# Refining a minibinder against a fig jacalin-type lectin domain

The target, a jacalin-type lectin domain-containing protein from Ficus carica: MYIAKVGPWGGSGGRAWDDKSHTGINTIYLSHGDCIGSFQVIYRNQGSQPIIGVKHQCGADGFKDETIGLGVGEVIVKVSGYFGSARQHTVVRSLTFTTNRRTYGPYGKQEGEHFDFPIQRGVIVGFFGATGDVLDSIGFHLSC

The starting binder, 64 residues long: VKAAFVRVEQDPPDTIEEYEMAEDIARILLENFEKNSGSGDSEQEEYAKSRLKYFEEELRRRLQ

This is the structural model for those sequences.
């Protein structure tokens, strides 16, 4: 089994985190405003209860909460967004998750440098990044 | 500009499909660098070019 780290996109601030690899994505919780704030993933766990990932709580408040619940057979096929200056740092400004069924987002503000990662082979099995007052950077683990 | 493709500290690619995914990653990241950057010779972009060339060569050898 081959697992590659893709990214991260964003700035170098915050405290780094890594949810490691799992079997898939069940739910993403995030918060947003002028950028992306908190981030938490509920991972699939083959043949057992989902794994509740650590909530990567941002220091800032006043953001809006969002829930991205993936259905049976629904997988992320593209991660896109923006990173750039906000709150005196280079941070994740916007995220969009596209699945084989629909688009979730955009969340945050689409300002700064754009990134677009279409997943042509493999599946996302985990996320990693850094969080301080807001989400400083985000990346993912890709497996085939 | 920050984007990286980093080998996970587990095993390197071995099968054809694994090399194909590694090549996809390198190509897509390089495309993002080229679209957004006026710095077409940044350290990260040059690393991505090197990794893409490596994976293309390895894939070619394994398909022959």
């Amino acid at each position: 089994m081959y697992i590659a780290k893709v990214g991260p996109w964003g700035g170098s601030g915050g405290r780094a985190w890594d949810d490691k690899s799992h079997t898939g994505i069940n739910t993403i919780y995030l918060s947003h405003g002028d950028c992306i704030g908190s981030f938490q993933v509920i991972y699939r766990n083959q043949g057992s209860q989902p794994i509740i990932g650590v909530k990567h709580q941002c220091g800032a408040d006043g953001f809006k909460d969002e829930t991205i619940g993936l259905g049976v057979g629904e997988v992320i096929v593209k991660v896109s967004g923006y990173f750039g200056s906000a709150r005196q740092h280079t941070v994740v400004r916007s995220l969009t998750f596209t699945t084989n069924r629909r688009t979730y987002g955009p969340y945050g503000k689409q300002e700064g440098e754009h990134f677009d990662f279409p997943i042509q082979r493999g599946v996302i099995v985990g996320f990693f990044g850094a969080t301080g007052d807001v989400l400083d950077s985000i990346g993912f683990h890709l497996s085939c | 500009v920050k984007a990286a493709f980093v080998r996970v500290e587990q095993d390197p690619p071995d099968t054809i499909e694994e090399y194909e995914m590694a090549e996809d990653i390198a190509r897509i990241l390089l495309e993002n660098f080229e679209k957004n950057s006026g710095s077409g010779d940044s350290e990260q972009e040059e690393y991505a070019k090197s990794r893409l060339k490596y994976f293309e060569e390895e894939l070619r050898r394994r398909l022959q």

The site combined the target's N-terminal stretch, from Y2 onward, with strands and loops around E113–R121 and L142–C144. The binder's N-terminal loop ran along the first of these. Its first helix laid M21, I25 and I28 against a largely nonpolar surface that included the target's V6, F117 and L142.

All structures and changes in binding described here were computed, and none was measured at the bench.

## Step 1: F5A+Q10K+E17Y+E18S

In the starting binder, E18 rested against the target's Y2 and C144, while F5, Q10 and E17 only grazed the target. The variant ranked far lower and was dropped. The model could not place it reliably, so its contacts offered no explanation.

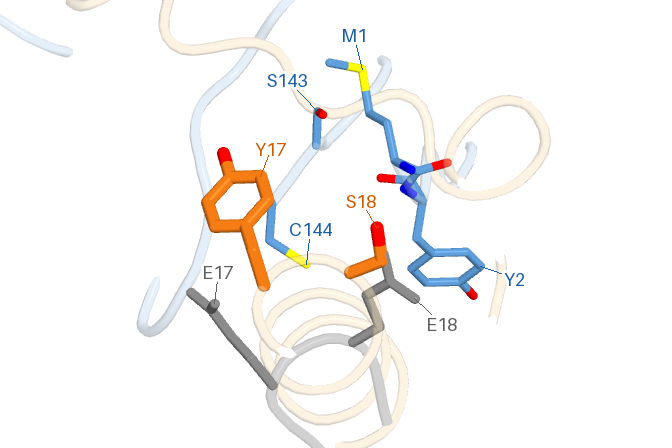
Binder swaps E17Y+E18S, overlaid on the earlier pose near target Y2, S143 and C144, with old side chains gray, new ones orange and target residues blue. Only one of the repeated predictions is pictured each time, with dashes for its possible hydrogen bonds; the discussion ignores those that don't recur across predictions.

## Step 2: V6P+R7T+M21F+A22L

The binder's V6 brushed target K5, and R7 had no lasting contact. M21 lay among the target's Y2, R121 and L142–C144, and A22 touched Y2. The result was a large predicted gain, making this the best design so far.

F21 kept methionine's partners and also reached target A4, while L22 stayed on Y2. P6 settled against target G7, P8 and W9, and T7 paired its backbone with G7. Binder V1 and K2 gained backbone hydrogen bonds to target T90 and S12, respectively. Proline may have stiffened the loop while the aromatic ring filled the nonpolar patch better, but no swap can take sole credit.

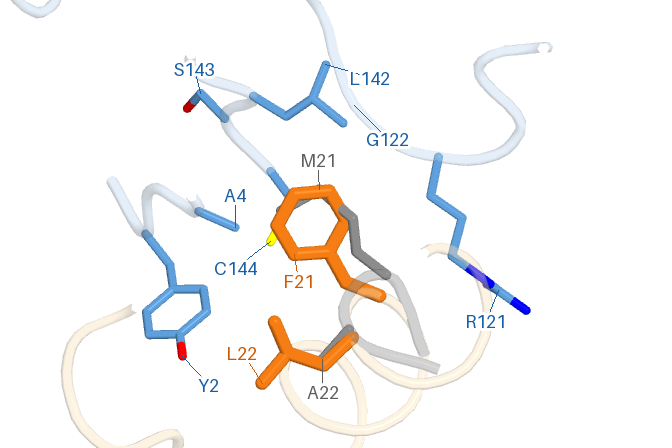
Binder swaps M21F+A22L beside target Y2, A4, R121, L142 and C144.

## Step 3: K2Q+F5Y

Binder K2 hydrogen-bonded through its backbone to target S12, and F5 skimmed target G7 and P8. The predicted effect was negative, and the swaps were discarded. Q2 lost the S12 bonds, Y5 made no lasting contact, and binder V1 let go of target T90. Side chains can influence where a backbone lies, and these apparently loosened the loop's tip.

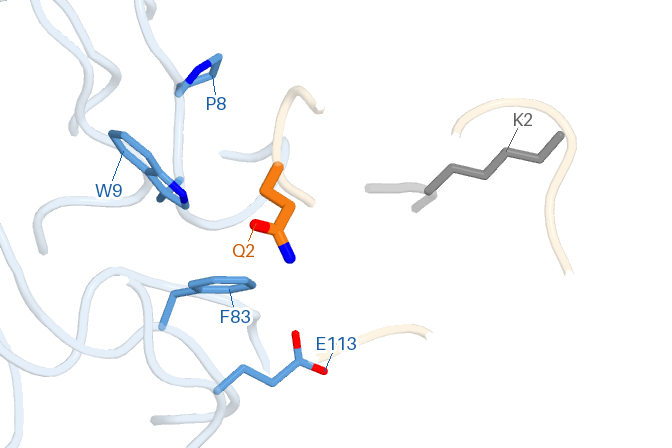
Binder swap K2Q near target P8, W9, F83 and E113, with the old binder overlaid on the new pose.

## Step 4: E18Q+N36S

Binder E18 leaned on target Y2, while N36 hydrogen-bonded to target E113 and the backbone of H114. This pair ranked far worse and was not kept. Q18 still touched Y2 and S36 still bonded to E113, but the H114 bond disappeared, and some distant loop contacts went too. Serine may be too short to bridge both partners as asparagine's amide did.

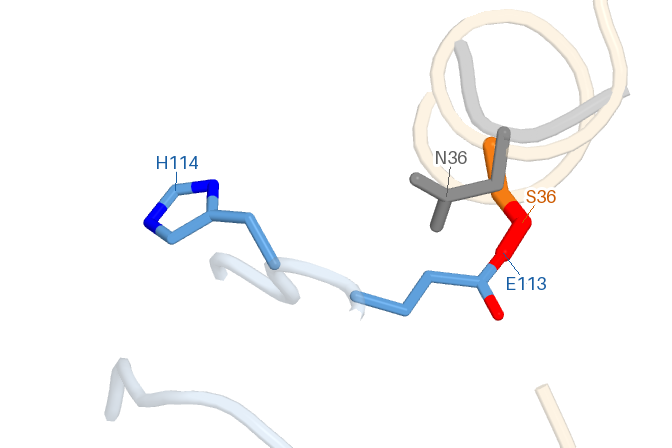
Binder swap N36S beside target E113 and H114.

## Step 5: E9Q+I25E

Binder E9 paired backbone to backbone with target K5, and I25 nestled against the target's V6, F117 and L142. A large predicted loss ruled the variant out. No dependable pose emerged, but pressing a carboxylate into a greasy patch strips away its water without supplying a partner, a plausible cost of I25E.

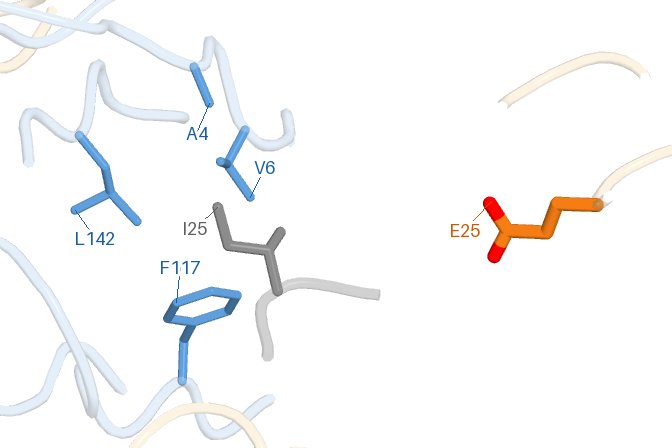
Binder swap I25E, overlaid on the earlier pose among target A4, V6, F117 and L142.

## Step 6: A4Y+F5V+V8H+E20D

Binder A4 sat on target P8 and paired its backbone with G10. F5 and V8 made glancing contacts, and E20 formed a salt bridge with target R121. The combination was predicted to impair binding greatly and was set aside. D20 preserved the salt bridge, but the pose shifted and the loop lost its bonds to target G10, S12 and T90. Tyrosine was perhaps too bulky for alanine's place.

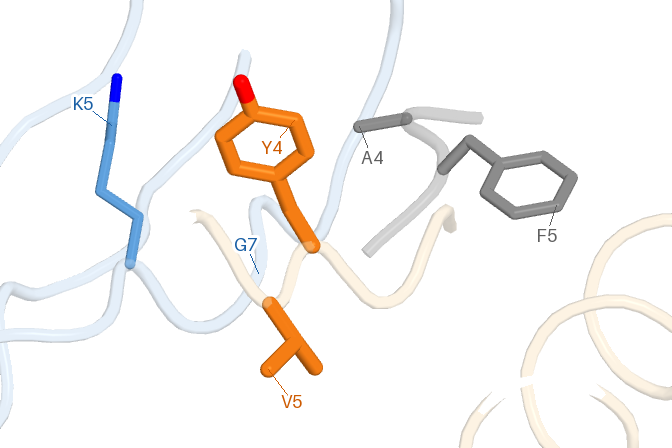
Binder swaps A4Y+F5V near target K5 and G7, with the old binder overlaid on the new pose.

## Step 7: A3G+E9D+P13M+I25V

Binder A3 and P13 lightly touched the target, E9 bonded to the backbone of target K5, and I25 covered the patch around target F117. The variant ranked far lower and was rejected. Without a trustworthy pose, the cause remained open. Valine could have underfilled the patch, and adding glycine while removing proline could have made the loop floppier.

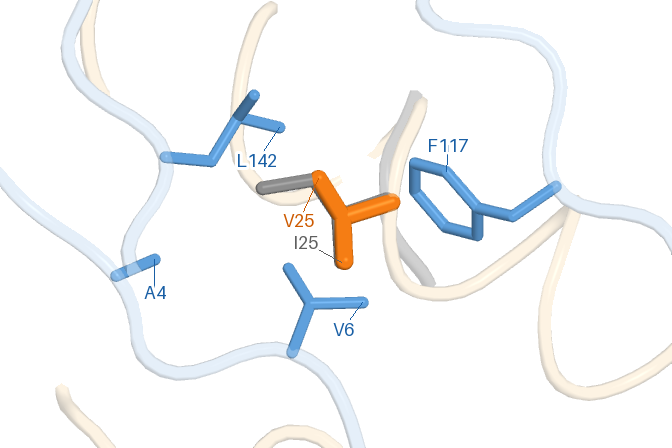
Binder swap I25V among target A4, V6, F117 and L142.

## Step 8: P12L+N32V

Binder P12 grazed target Y2, and N32 hydrogen-bonded to the backbone of target D116. Predicted binding was essentially unchanged, so the step 2 design stayed. L12 remained peripheral, and V32 gave up the bond for faint contact with target W9, D116 and F117. That bond may have mattered little, or new contact between binder L29 and F117 may have compensated.

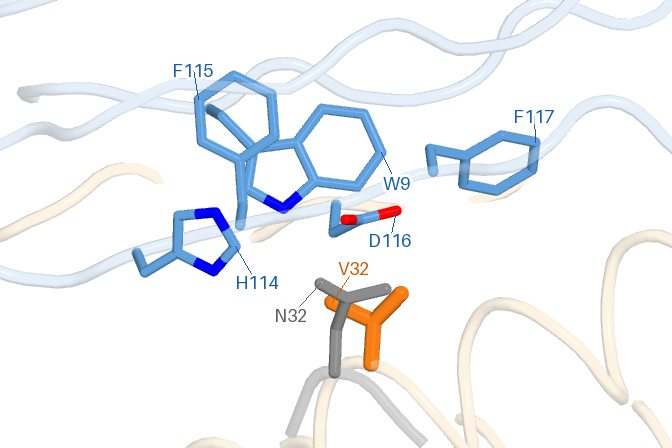
Binder swap N32V near target W9, D116 and F117.

## Step 9: T7G+F21M

Binder T7 paired with the backbone of target G7, and F21 spanned the patch from target Y2 and A4 to C144. The predicted effect was strongly negative, and neither swap was retained. The pose moved: M21 missed Y2 and A4, the new glycine lost the backbone pairing, and the loop's tip released target S12 and T90. This suggested that T7, F21 or both contributed to the gain in step 2.

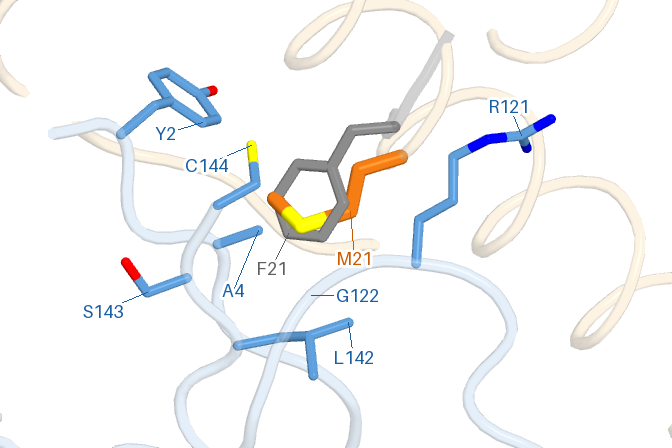
Binder swap F21M among target Y2, A4, R121, L142 and C144.

## Step 10: P13M+D24Y

Binder P13 brushed target Y2, while D24 formed a salt bridge with target R121. The pair ranked much worse and was dropped. Y24 hydrogen-bonded to the backbone of target P118, Q120 and R121, but the salt bridge was gone. M13 had no lasting contact, and binder K2 lost target S12. The new bonds apparently could not offset losing the charge pair, proline's rigidity or both.

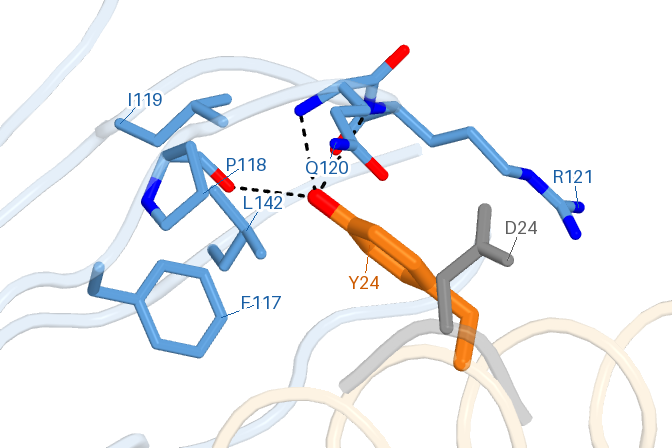
Binder swap D24Y beside target P118, Q120 and R121.

## Step 11: E9D+E18A+F21Y+I28V

Binder E9 bonded to target K5, E18 touched target Y2, F21 filled the patch by target L142, and I28 lay on target F117 and P118. These swaps brought a large predicted loss and were discarded. The pose was too uncertain to interpret. A buried hydroxyl at 21 or reduced packing at 28 might have been costly, though every variant that changed E9 had likewise lacked a reliable pose.

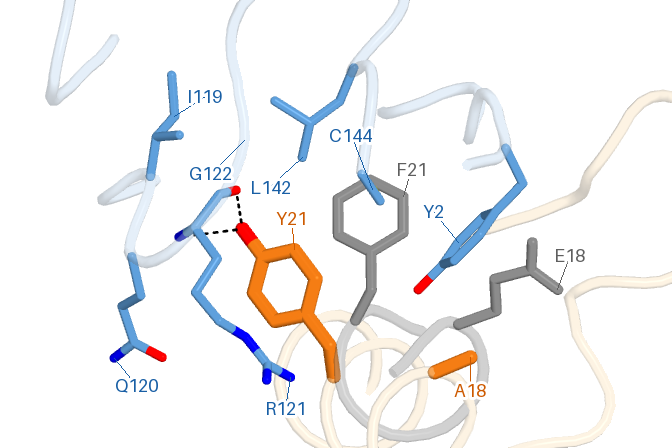
Binder swaps E18A+F21Y near target Y2, R121, L142 and C144.

## Step 12: V1D+G38V

Binder V1 made a backbone hydrogen bond to target T90, and G38 had no lasting contact. The variant ranked higher and became the best design so far. D1 kept the T90 bond and added contact with target H89, a plausible polar partner for aspartate. V38 stayed clear of the target. The contacts therefore pointed to V1D, although an indirect effect of G38V could not be excluded.

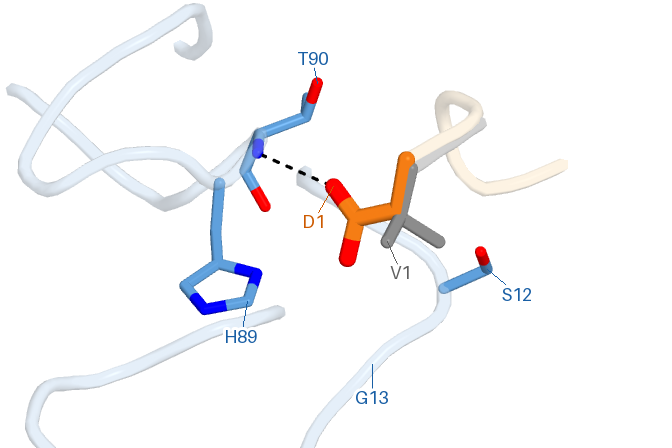
Binder swap V1D near target S12, H89 and T90.

## Step 13: K2R+E18Q+N36S+R60K

Binder K2 held target S12, E18 touched target Y2, and N36 bridged target E113 and H114. R60, in the second helix, made no lasting contact. Against the step 12 design, this variant ranked far worse and was rejected. Q18 stayed on Y2 and K60 remained uninvolved, but R2 lost the S12 bonds and S36 lost H114. Keeping the positive charge at position 2 seemed insufficient to hold the loop in place.

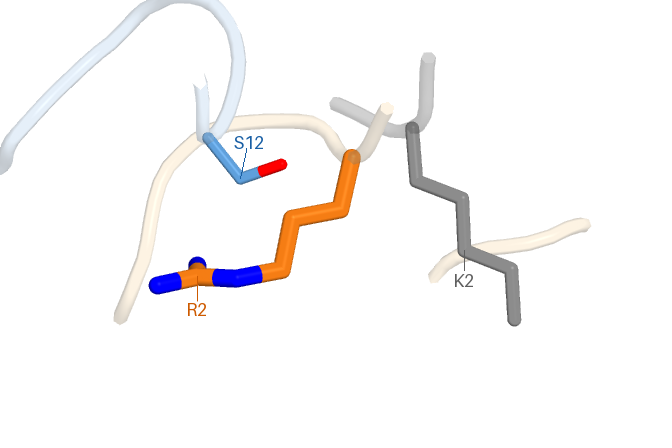
Binder swap K2R beside target S12.

## Step 14: D1N+A4D+I25L+N36M

Binder D1 contacted target H89 and T90, and A4 met target P8 and G10. I25 rested on target V6, F117 and L142, while N36 bonded to target E113 and H114. The set was predicted to impair binding severely and was not adopted. N1 lost H89, D4 lost the G10 pairing, and L25 no longer reached V6. M36, lacking an amide, traded its hydrogen bonds for contact with target F83. Any of these changes could have contributed.

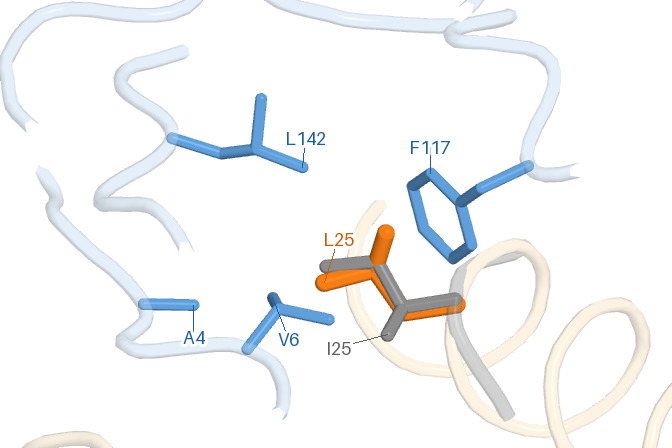
Binder swap I25L among target A4, V6, F117 and L142.

## Step 15: N36S+S37K

Binder N36 linked target E113 and H114, whereas S37 had no lasting partner. The predicted loss was large, and the pair was dropped. K37 only skimmed E113, forming no salt bridge despite their opposite charges. S36 bonded to E113 but again missed H114, consistent with too short a reach.

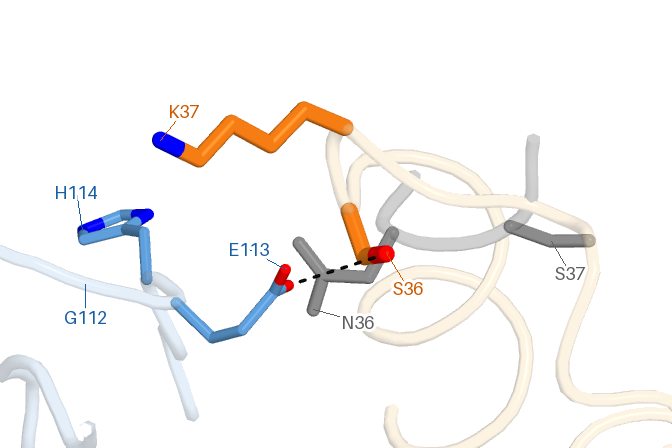
Binder swaps N36S+S37K near target G112, E113 and H114.

## Step 16: E18Q+N36S

The swaps from step 4 were now applied to the step 12 design, where binder E18 still touched target Y2 and N36 still bridged target E113 and H114. The variant ranked lower and was not kept. Q18 held its contact, but S36 lost both hydrogen bonds. N36S was never tested alone, yet its recurrence in lower-ranked variants made it the likelier cause.

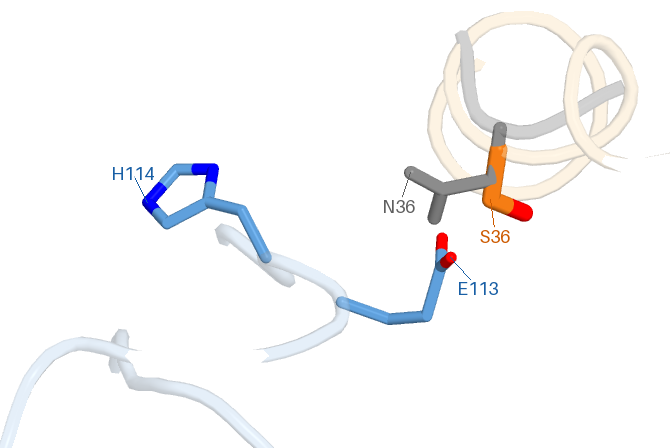
Binder swap N36S next to target E113 and H114.

## The final design

The step 12 design was the best overall, carrying V1D+V6P+R7T+M21F+A22L+G38V. It ranked far above the start, and its interface was predicted with confidence.

Its sequence: DKAAFPTVEQDPPDTIEEYEFLEDIARILLENFEKNSVSGDSEQEEYAKSRLKYFEEELRRRLQ

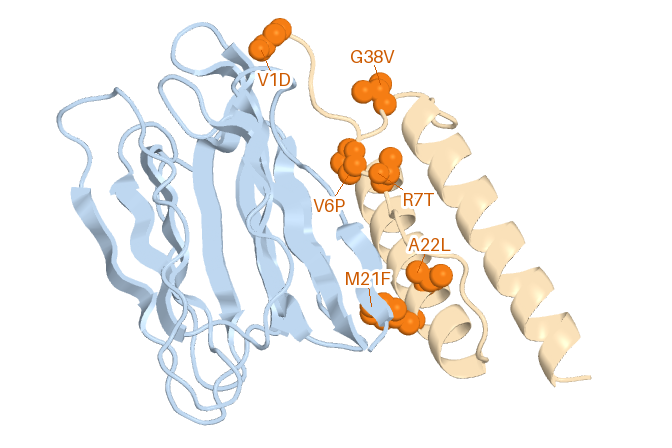
The whole final complex, with the target pale blue, the binder pale orange and side chains that differ from the start as orange spheres.

## What this target wants from a binder

The predictions favored an N-terminal loop lying along the target's backbone, with binder K2, A4, T7 and E9 pairing with target S12, G10, G7 and K5, respectively. That arrangement went with a small side chain at binder position 4, proline at 6 and aspartate at 1, beside target H89.

On the helix, they favored a nonpolar core: binder F21 between target Y2 and L142, L22 on Y2, and I25 and I28 against F117. At the edges, acidic binder residues at 20 and 24 paired with target R121, and N36 bridged target E113 and H114. Binder positions 12 and 32 appeared more tolerant.

The predictions argued against bulk or charge at binder position 4, charge or altered shape at 25, losing the acid at 24, and replacing K2, E9, F21 or N36. Because the swaps always came in groups, these preferences remain inferences about individual positions.